Nanobody mutations at the surface of a Chloroflexota diphosphokinase

The binder covers one face of a helix, a short strand and the neighboring loops of its target, 2-amino-4-hydroxy-6-hydroxymethyldihydropteridine diphosphokinase from Chloroflexota. This surface mixes acidic, basic and nonpolar side chains. The binder is a nanobody (VHH) of 118 residues.

Target sequence: MIYLSLGSNLNDRFGNLQRAVDELQKHIKITALSPVFATQPWGDTDQPPFLNICVAAKSELAPHDLLDRIKTIEIEMGRQPSRHWGPRLIDIDILFYDKLVLRDEELTIPHPHLAERAFVLAPLAVIIPDFRHPQTGLSVQEMLEQVDLSSVERMVEMPFPTGHLEAV

Starting binder, the first lead: EVQLVESGGGLVQPGGSLRLSCAASGFTFSRSSLSWVRQAPGKGLEWIGRISSSGITNYNPSLQSLVTISRDNSKNTLYLQMNSLRAEDTATYYCARFRQQHDDLDYWGQGTTVTVSS

A model of the two together, with the target as the first chain:
């Protein structure tokens, strides 16, 4: 099981999330989608608010092949990598890959900042509240209880375009 | 410490070709994803493309027909091949290292300047 975070704060943010889900489904089997959350961007207060979701999926792609697929999707959707945190058409991050602990030059799994990010933990806790971080042993719910949720304003349900996903 | 050093810039005539190099040290190059970015005088940064550790490339669609990114892991070197150069390709060209948690590009070289002049 893999767990991804998706975010968008540029143009049609909800539409960008829907397109990203549709592109991911061509390559991975999505088993759950979180509700949509609206959040204030981290690191830069001049940006539009993000819409964020988390996705649970099954994949036969190895971690680096999954990363390559994700970056191809982001680029084909029109995102250009940048030096600074700025508005992003789409941002897809690997949070967990089963219980794998991996750190190399391209990729760190579990995501190194997930435990500090309300915009990750809030949607993630809807779909896997009891999943334990393989390094810390904390559940997603326990990590959520340790972050400030004041920047996470509301849930917006996202219609699922296929019969493969269920609302959690 | 991470170091990225670009070279191969210079003056080239319109229609010409140029290959830029980026020598890398201070990290495991063969396990890294890298990008080329450019900045024309008085303009913002323009991303050119990336190459993953496995050799998968992605390009800025507006530049895709003009450039090729390659790597030589035995020399810890990233390459940018540019063909059919035009005056608007005049820029400082940078290589940069990709990491997912660092907003894609975390370390940059000093740049090499390419001037396309008739």
């Amino acid at each position: 099981m893999i767990y991804l975070s998706l975010g968008s704060n540029l143009n049609d943010r909800f539409g960008n999330l829907q397109r990203a889900v549709d592109e991911l489904q061509k390559h991975i089997k999505i088993t759950a989608l979180s509700p949509v959350f609206a959040t204030q961007p981290w690191g830069d207060t001049d940006q539009p608010p993000f819409l964020n979701i988390c996705v649970a999926a099954k994949s036969e792609l190895a971690p680096h092949d999954l990363l390559d697929r994700i970056k191809t999707i982001e680029i084909e959707m029109g995102r250009q990598p940048s030096r600074h945190w700025g508005p992003r058409l789409i941002d897809i991050d690997i949070l967990f890959y089963d219980k794998l602990v991996l750190r190399d030059e391209e990729l760190t799994i579990p995501h190194p900042h997930l435990a500090e990010r309300a915009f990750v933990l809030a949607p993630l806790a809807v779909i896997i509240p009891d999943f334990r971080h393989p390094q810390t042993g904390l559940s997603v719910q326990e990590m959520l209880e340790q972050v400030d949720l004041s920047s996470v304003e509301r849930m917006v349900e996202m219609p699922f375009p296929t019969g493969h996903l269920e609302a959690v | 410490e991470v170091q990225l050093v670009e070279s191969g810039g210079g003056l080239v005539q319109p229609g010409g070709s140029l290959r830029l190099s980026c020598a890398a040290s201070g990290f495991t190059f063969s396990r890294s994803s890298l990008s080329w970015v450019r900045q024309a005088p008085g303009k913002g940064l323009e991303w050119i493309g990336r190459i993953s550790s496995s050799g998968i490339t992605n390009y800025n669609p507006s530049l895709q027909s003009l450039v090729t990114i390659s790597r030589d892991n035995s020399k810890n070197t990233l390459y940018l091949q540019m063909n059919s150069l035009r005056a608007e390709d005049t820029a400082t060209y940078y290589c940069a290292r990709f990491r997912q948690q660092h907003d894609d590009l975390d370390y940059w070289g000093q740049g090499t300047t390419v001037t396309v002049s008739s």

All structures and outcomes here are computed predictions, untested by experiment. Numbering is sequential along each chain rather than by an antibody scheme, and residues belong to the binder unless marked as the target's.

Trial 1. Is binding to the target preserved, improved, or reduced following S32->G? Prediction: Preserved. In CDR1, S32 only grazes target E105 and E106, and glycine still brushes target E105. The serine side chain seems to contribute little. The mutation is not kept.

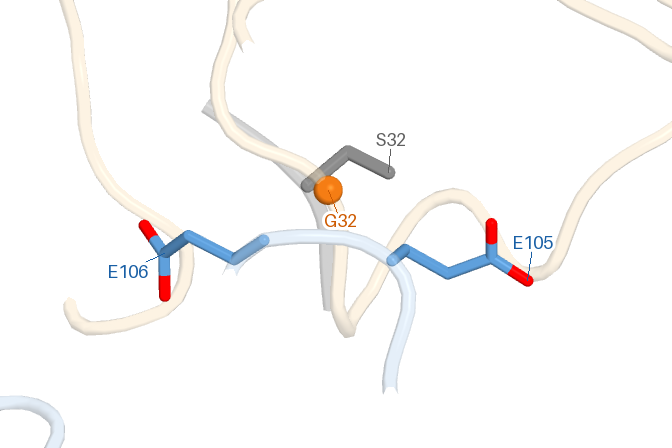
S32->G beside target E105 and E106, with the old side chain gray, the new one orange and the target's residues blue. The close-ups each come from a single predicted structure, whose polar contacts are dashed; the text counts only contacts that most of the models share.

Trial 2. Suppose S32->D is introduced. What happens to binding? Prediction: Binding decreases. Serine lies at the edge of target E105 and E106, whereas the aspartate variant cannot be placed reliably. Since glycine is tolerated, the likely problem is a negative charge next to two glutamates. S32 stays.

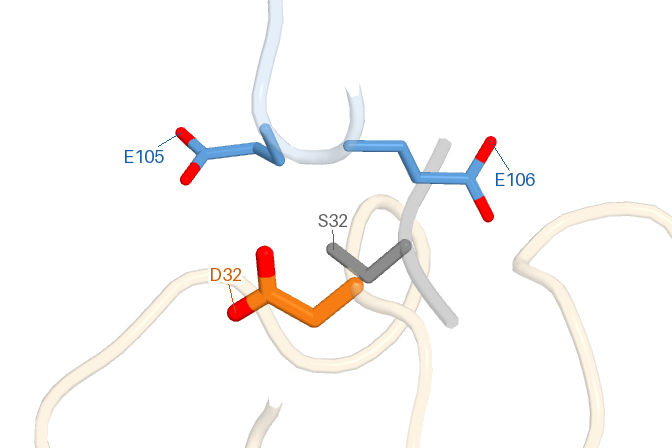
S32->D with target E105 and E106.

Trial 3. Does S53->K improve complementarity at the interface? Prediction: No, binding worsens. S53 in CDR2 hydrogen bonds to target E106 through both backbone and side chain, and the variant has no dependable pose. Lysine's charge might seem to suit a glutamate, but its long side chain probably cannot reproduce serine's close bonding. S53 is retained.

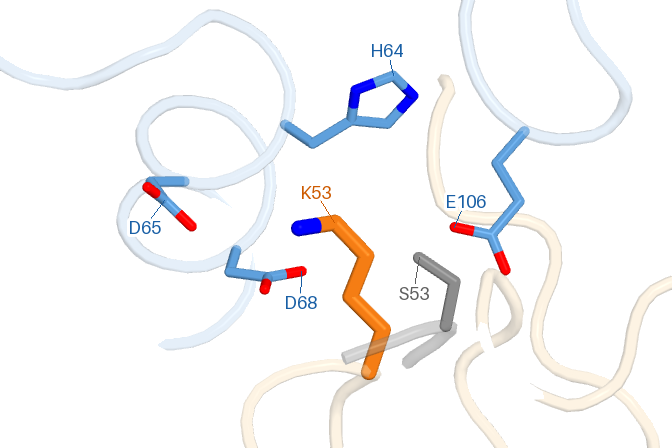
S53->K with target H64, D65, D68 and E106.

Trial 4. Does Q100->R improve binding to the target? Prediction: No, it makes binding worse. Q100 in CDR3 rests against target L107. Arginine leaves the binder's placement uncertain, perhaps because it is too long for the site or its charge is unwelcome. The current lead stands.

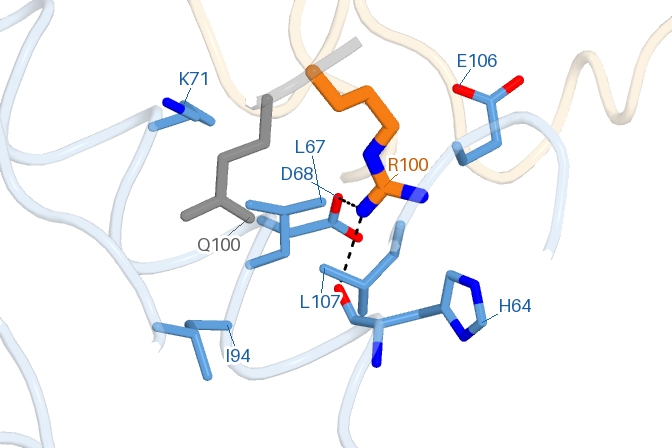
Q100->R among target residues including L67, K71, E106 and L107.

Trial 5. Is binding preserved, improved, or reduced following Q100->H? Prediction: Reduced. No trustworthy arrangement replaces glutamine's contact with target L107. Histidine is mostly uncharged, so bulk or shape may explain both mutations here better than charge alone. Histidine is set aside.

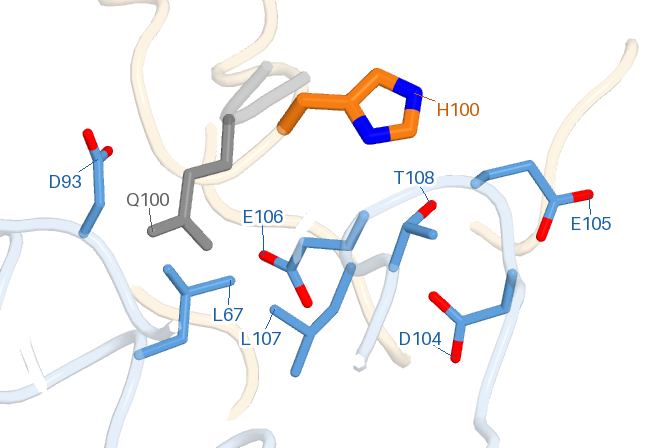
Q100->H among target residues including L67, E106, L107 and T108.

Trial 6. What happens to binding if R99->H and D103->L are made together? Prediction: Binding decreases. In CDR3, R99 skims target D104, E105 and T108, while D103 forms salt bridges with target R79 and R88. Leucine cannot make those bridges, but with two mutations and an unresolved pose, neither can be blamed alone. Both are dropped.

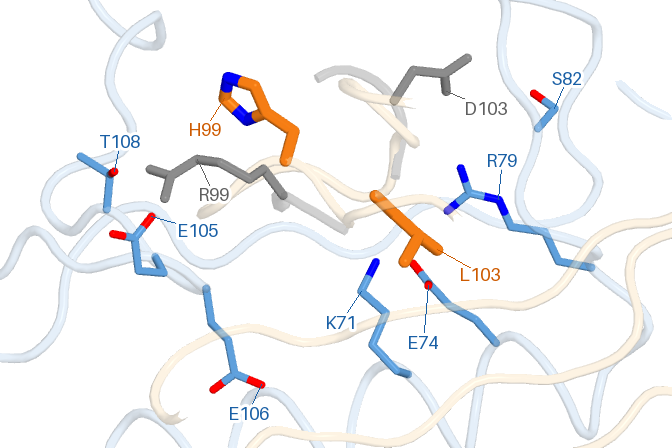
R99->H and D103->L laid onto the earlier design's pose, near target residues including K71, R79, E105 and T108.

Trial 7. Does D103->W improve complementarity at the interface? Prediction: Yes, binding improves. The salt bridges to target R79 and R88 give way to broad packing against target K71, E74, I75, R79, Q80 and P81, with a hydrogen bond to the backbone of target Q80. The large ring plausibly suits this patch because even its charged residues offer nonpolar stems. The binder also shifts: R50 gains a hydrogen bond to target T72, F98 meets target P81, and Q100 replaces R50 against target K71. T28 and S33 lose their packing with target E105 and E106, respectively. This variant becomes the current lead.

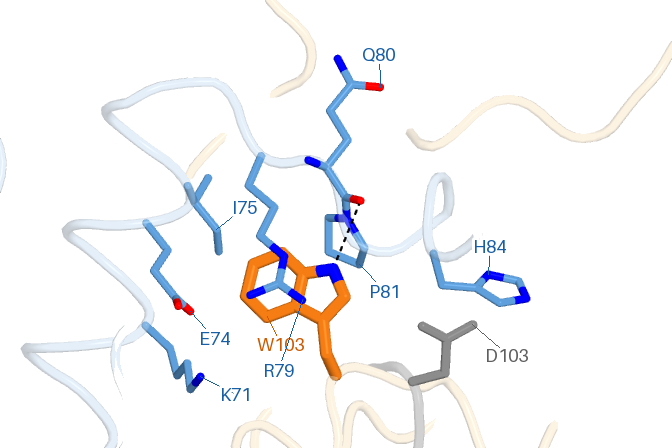
D103->W, with the old binder laid onto the new pose, beside target K71, E74, I75, R79, Q80, P81 and H84.

Trial 8. Does R31->H improve binding to the target? Prediction: No, it is roughly neutral. R31 in CDR1 makes only glancing contact with target H64 and E106, and histidine just reaches target E106. Neither side chain appears to do much, and the mutation is not carried forward.

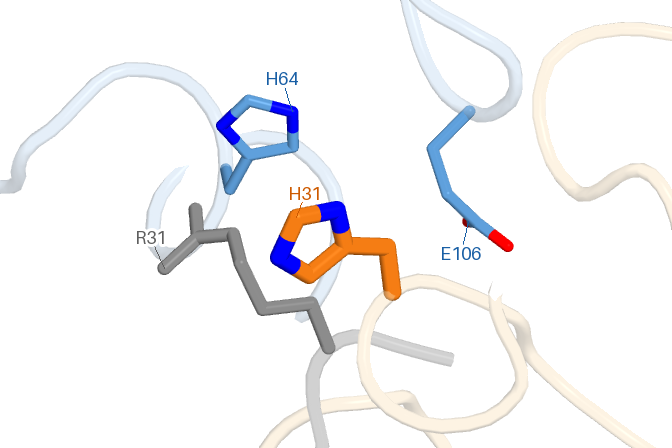
R31->H with target H64 and E106.

Trial 9. Is binding preserved, improved, or reduced following F98->K? Prediction: Greatly reduced. F98 in CDR3 lies against target P81, and the lysine variant has no reliable placement. Aromatic rings pair well with proline, and a flexible, charged chain is probably a poor substitute. F98 stays.

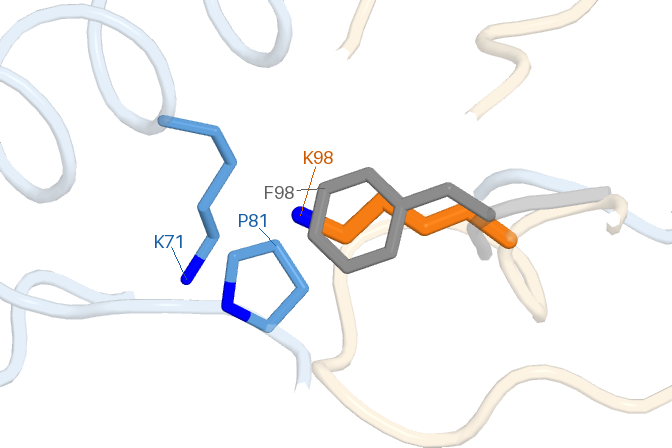
F98->K laid onto the earlier design's pose, with target K71 and P81.

Trial 10. Suppose R50->L and W103->Q are introduced together. What happens to binding? Prediction: Binding decreases sharply. R50 in CDR2 forms a salt bridge with target D68, hydrogen bonds to target T72 and touches target I75, while W103 spans the target's helix and adjoining loop. The variant's contacts are uncertain. Losing the tryptophan ring is a plausible cause, but the two effects cannot be separated. Neither mutation is kept.

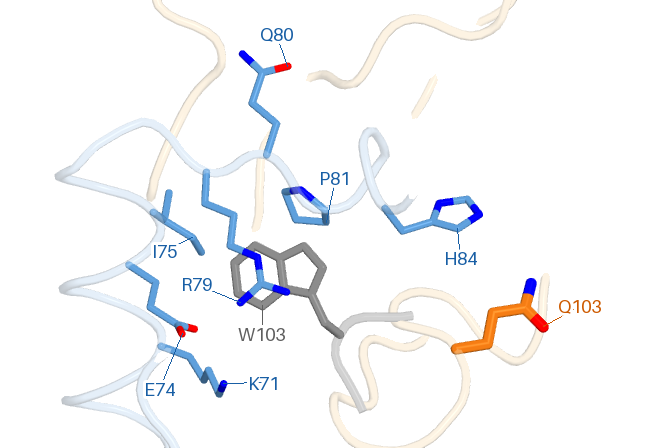
W103->Q laid onto the earlier design's pose, near target residues including K71, E74, I75 and P81.

Trial 11. With W103 now present, does Q100->R improve complementarity? Prediction: No, binding worsens greatly. Glutamine now sits against target L67 and K71, and arginine again yields no convincing pose. Crowding, possibly with repulsion from target K71, would fit. The current lead is unchanged.

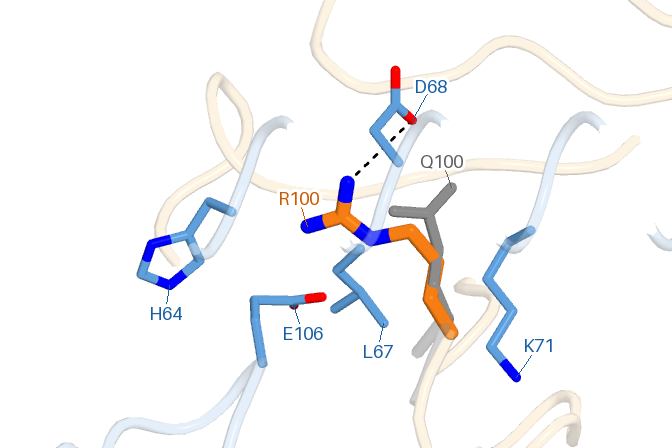
Q100->R with target H64, L67, D68, K71 and E106.

Trial 12. Does R99->Y improve binding to the target? Prediction: No, it is about the same. R99 has no lasting contact with the target, whereas tyrosine leans on target E105 and E106, and W103 gains a hydrogen bond to target E74. The contacts do not explain why these additions bring no benefit. R99 remains.

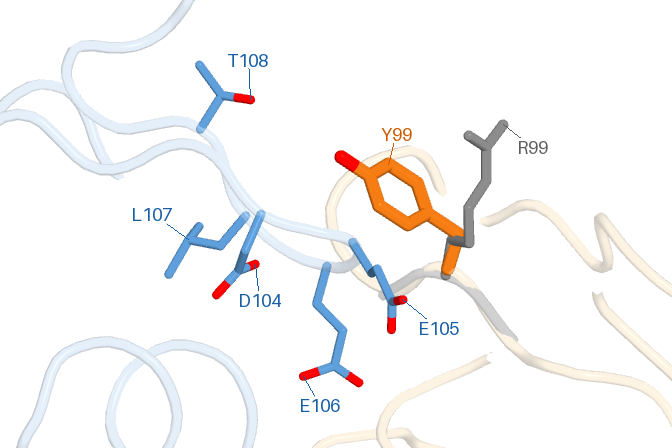
R99->Y with target D104, E105, E106, L107 and T108.

Trial 13. Is binding preserved, improved, or reduced following S52->D? Prediction: Greatly reduced. S52 in CDR2 hydrogen bonds to target D68, and the variant cannot be positioned with confidence. Aspartate removes the hydroxyl donor and likely sets two negative charges against each other. S52 is retained.

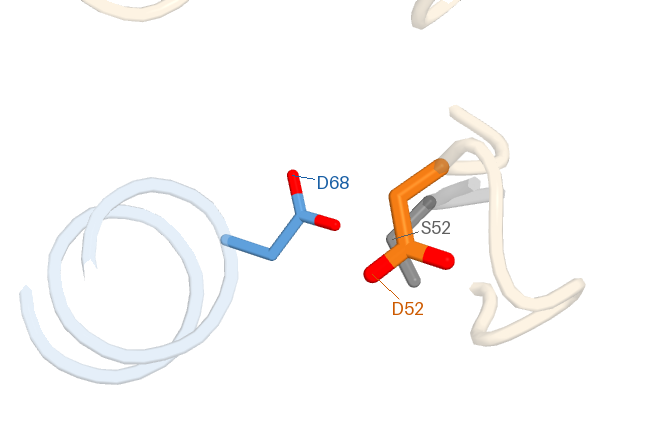
S52->D with target D68.

Trial 14. What happens to binding if Q100->P is introduced? Prediction: Binding increases greatly. Proline keeps glutamine's packing against target L67 and K71, adds target E106, and makes a backbone hydrogen bond to target K71. Elsewhere, S33 and S53 gain hydrogen bonds to target E106, and N58 gains one to target T72, while R50 loses its packing with target I75. Unlike arginine or histidine, compact proline may both fit the space and hold CDR3 in a favorable shape. This variant becomes the current lead.

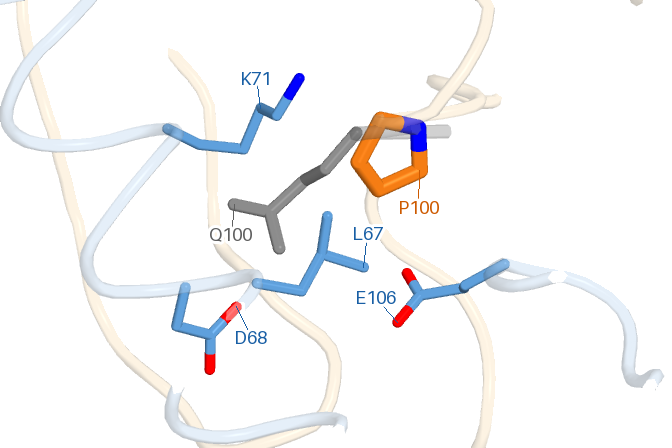
Q100->P with target L67, D68, K71 and E106.

Trial 15. Do T28->P and R50->N together improve complementarity? Prediction: Yes, binding improves. T28 in CDR1 has no consistent target contact by now, whereas proline settles against target E105. N50 gives up arginine's salt bridge to target D68 and only brushes target I75 and P81. That bridge appears dispensable in this setting, though neither mutation can be credited alone. Both join the current lead.

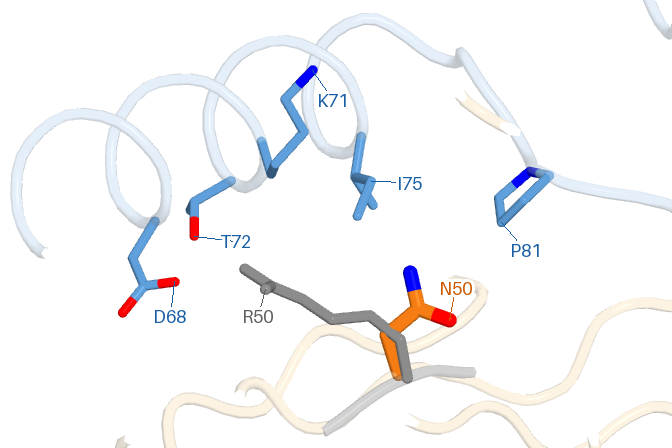
R50->N with target D68, K71, T72, I75 and P81.

Trial 16. Does R31->S improve binding to the target? Prediction: Yes. R31 now presses against target E105, whereas serine only grazes target E105 and E106. The binder's L105 also loses its packing with target S82. These contacts do not account for the gain. The mutation is kept.

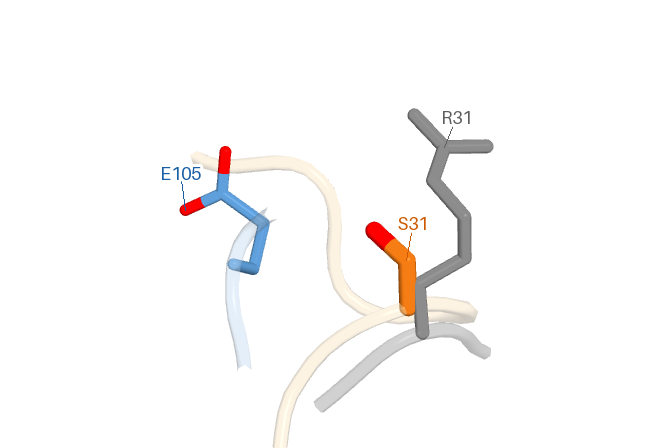
R31->S with target E105.

The best design overall carries T28->P, R31->S, R50->N, Q100->P and D103->W. It is predicted to bind far better than the starting binder, and its interface is modelled with confidence.

Final binder: EVQLVESGGGLVQPGGSLRLSCAASGFPFSSSSLSWVRQAPGKGLEWIGNISSSGITNYNPSLQSLVTISRDNSKNTLYLQMNSLRAEDTATYYCARFRPQHWDLDYWGQGTTVTVSS

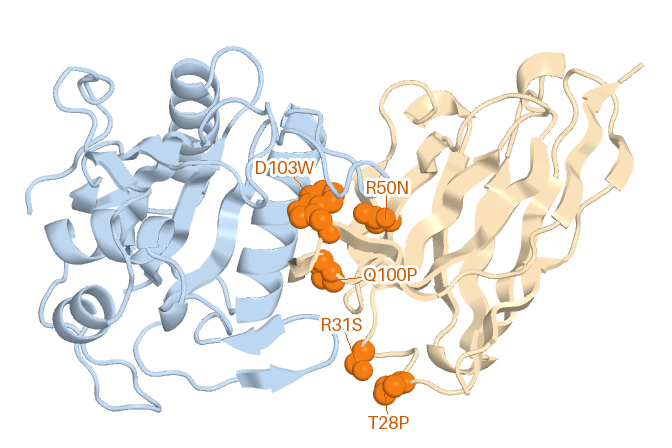
The final complex, with the target pale blue, the binder pale orange and the side chains that differ from the start as orange spheres.

Against this target, the predictions favor rings at key CDR3 positions: tryptophan at 103 across the patch from target K71 to P81, phenylalanine at 98 against target P81, and proline at 100 beside target L67, K71 and E106. Framework W47 adds packing around target I75 and P81, while Q101 reaches target L107 and T108.

They also favor small hydrogen-bonding side chains opposite the polar surface: S52 and S54 for target D68, S33 and S53 for target E106, and N58 for target T72. Serine is preferred at 31, while P28 and N50 are supported only as a pair. The predictions argue against aspartate at 32 or 52, lysine at 53 or 98, and arginine or histidine at 100.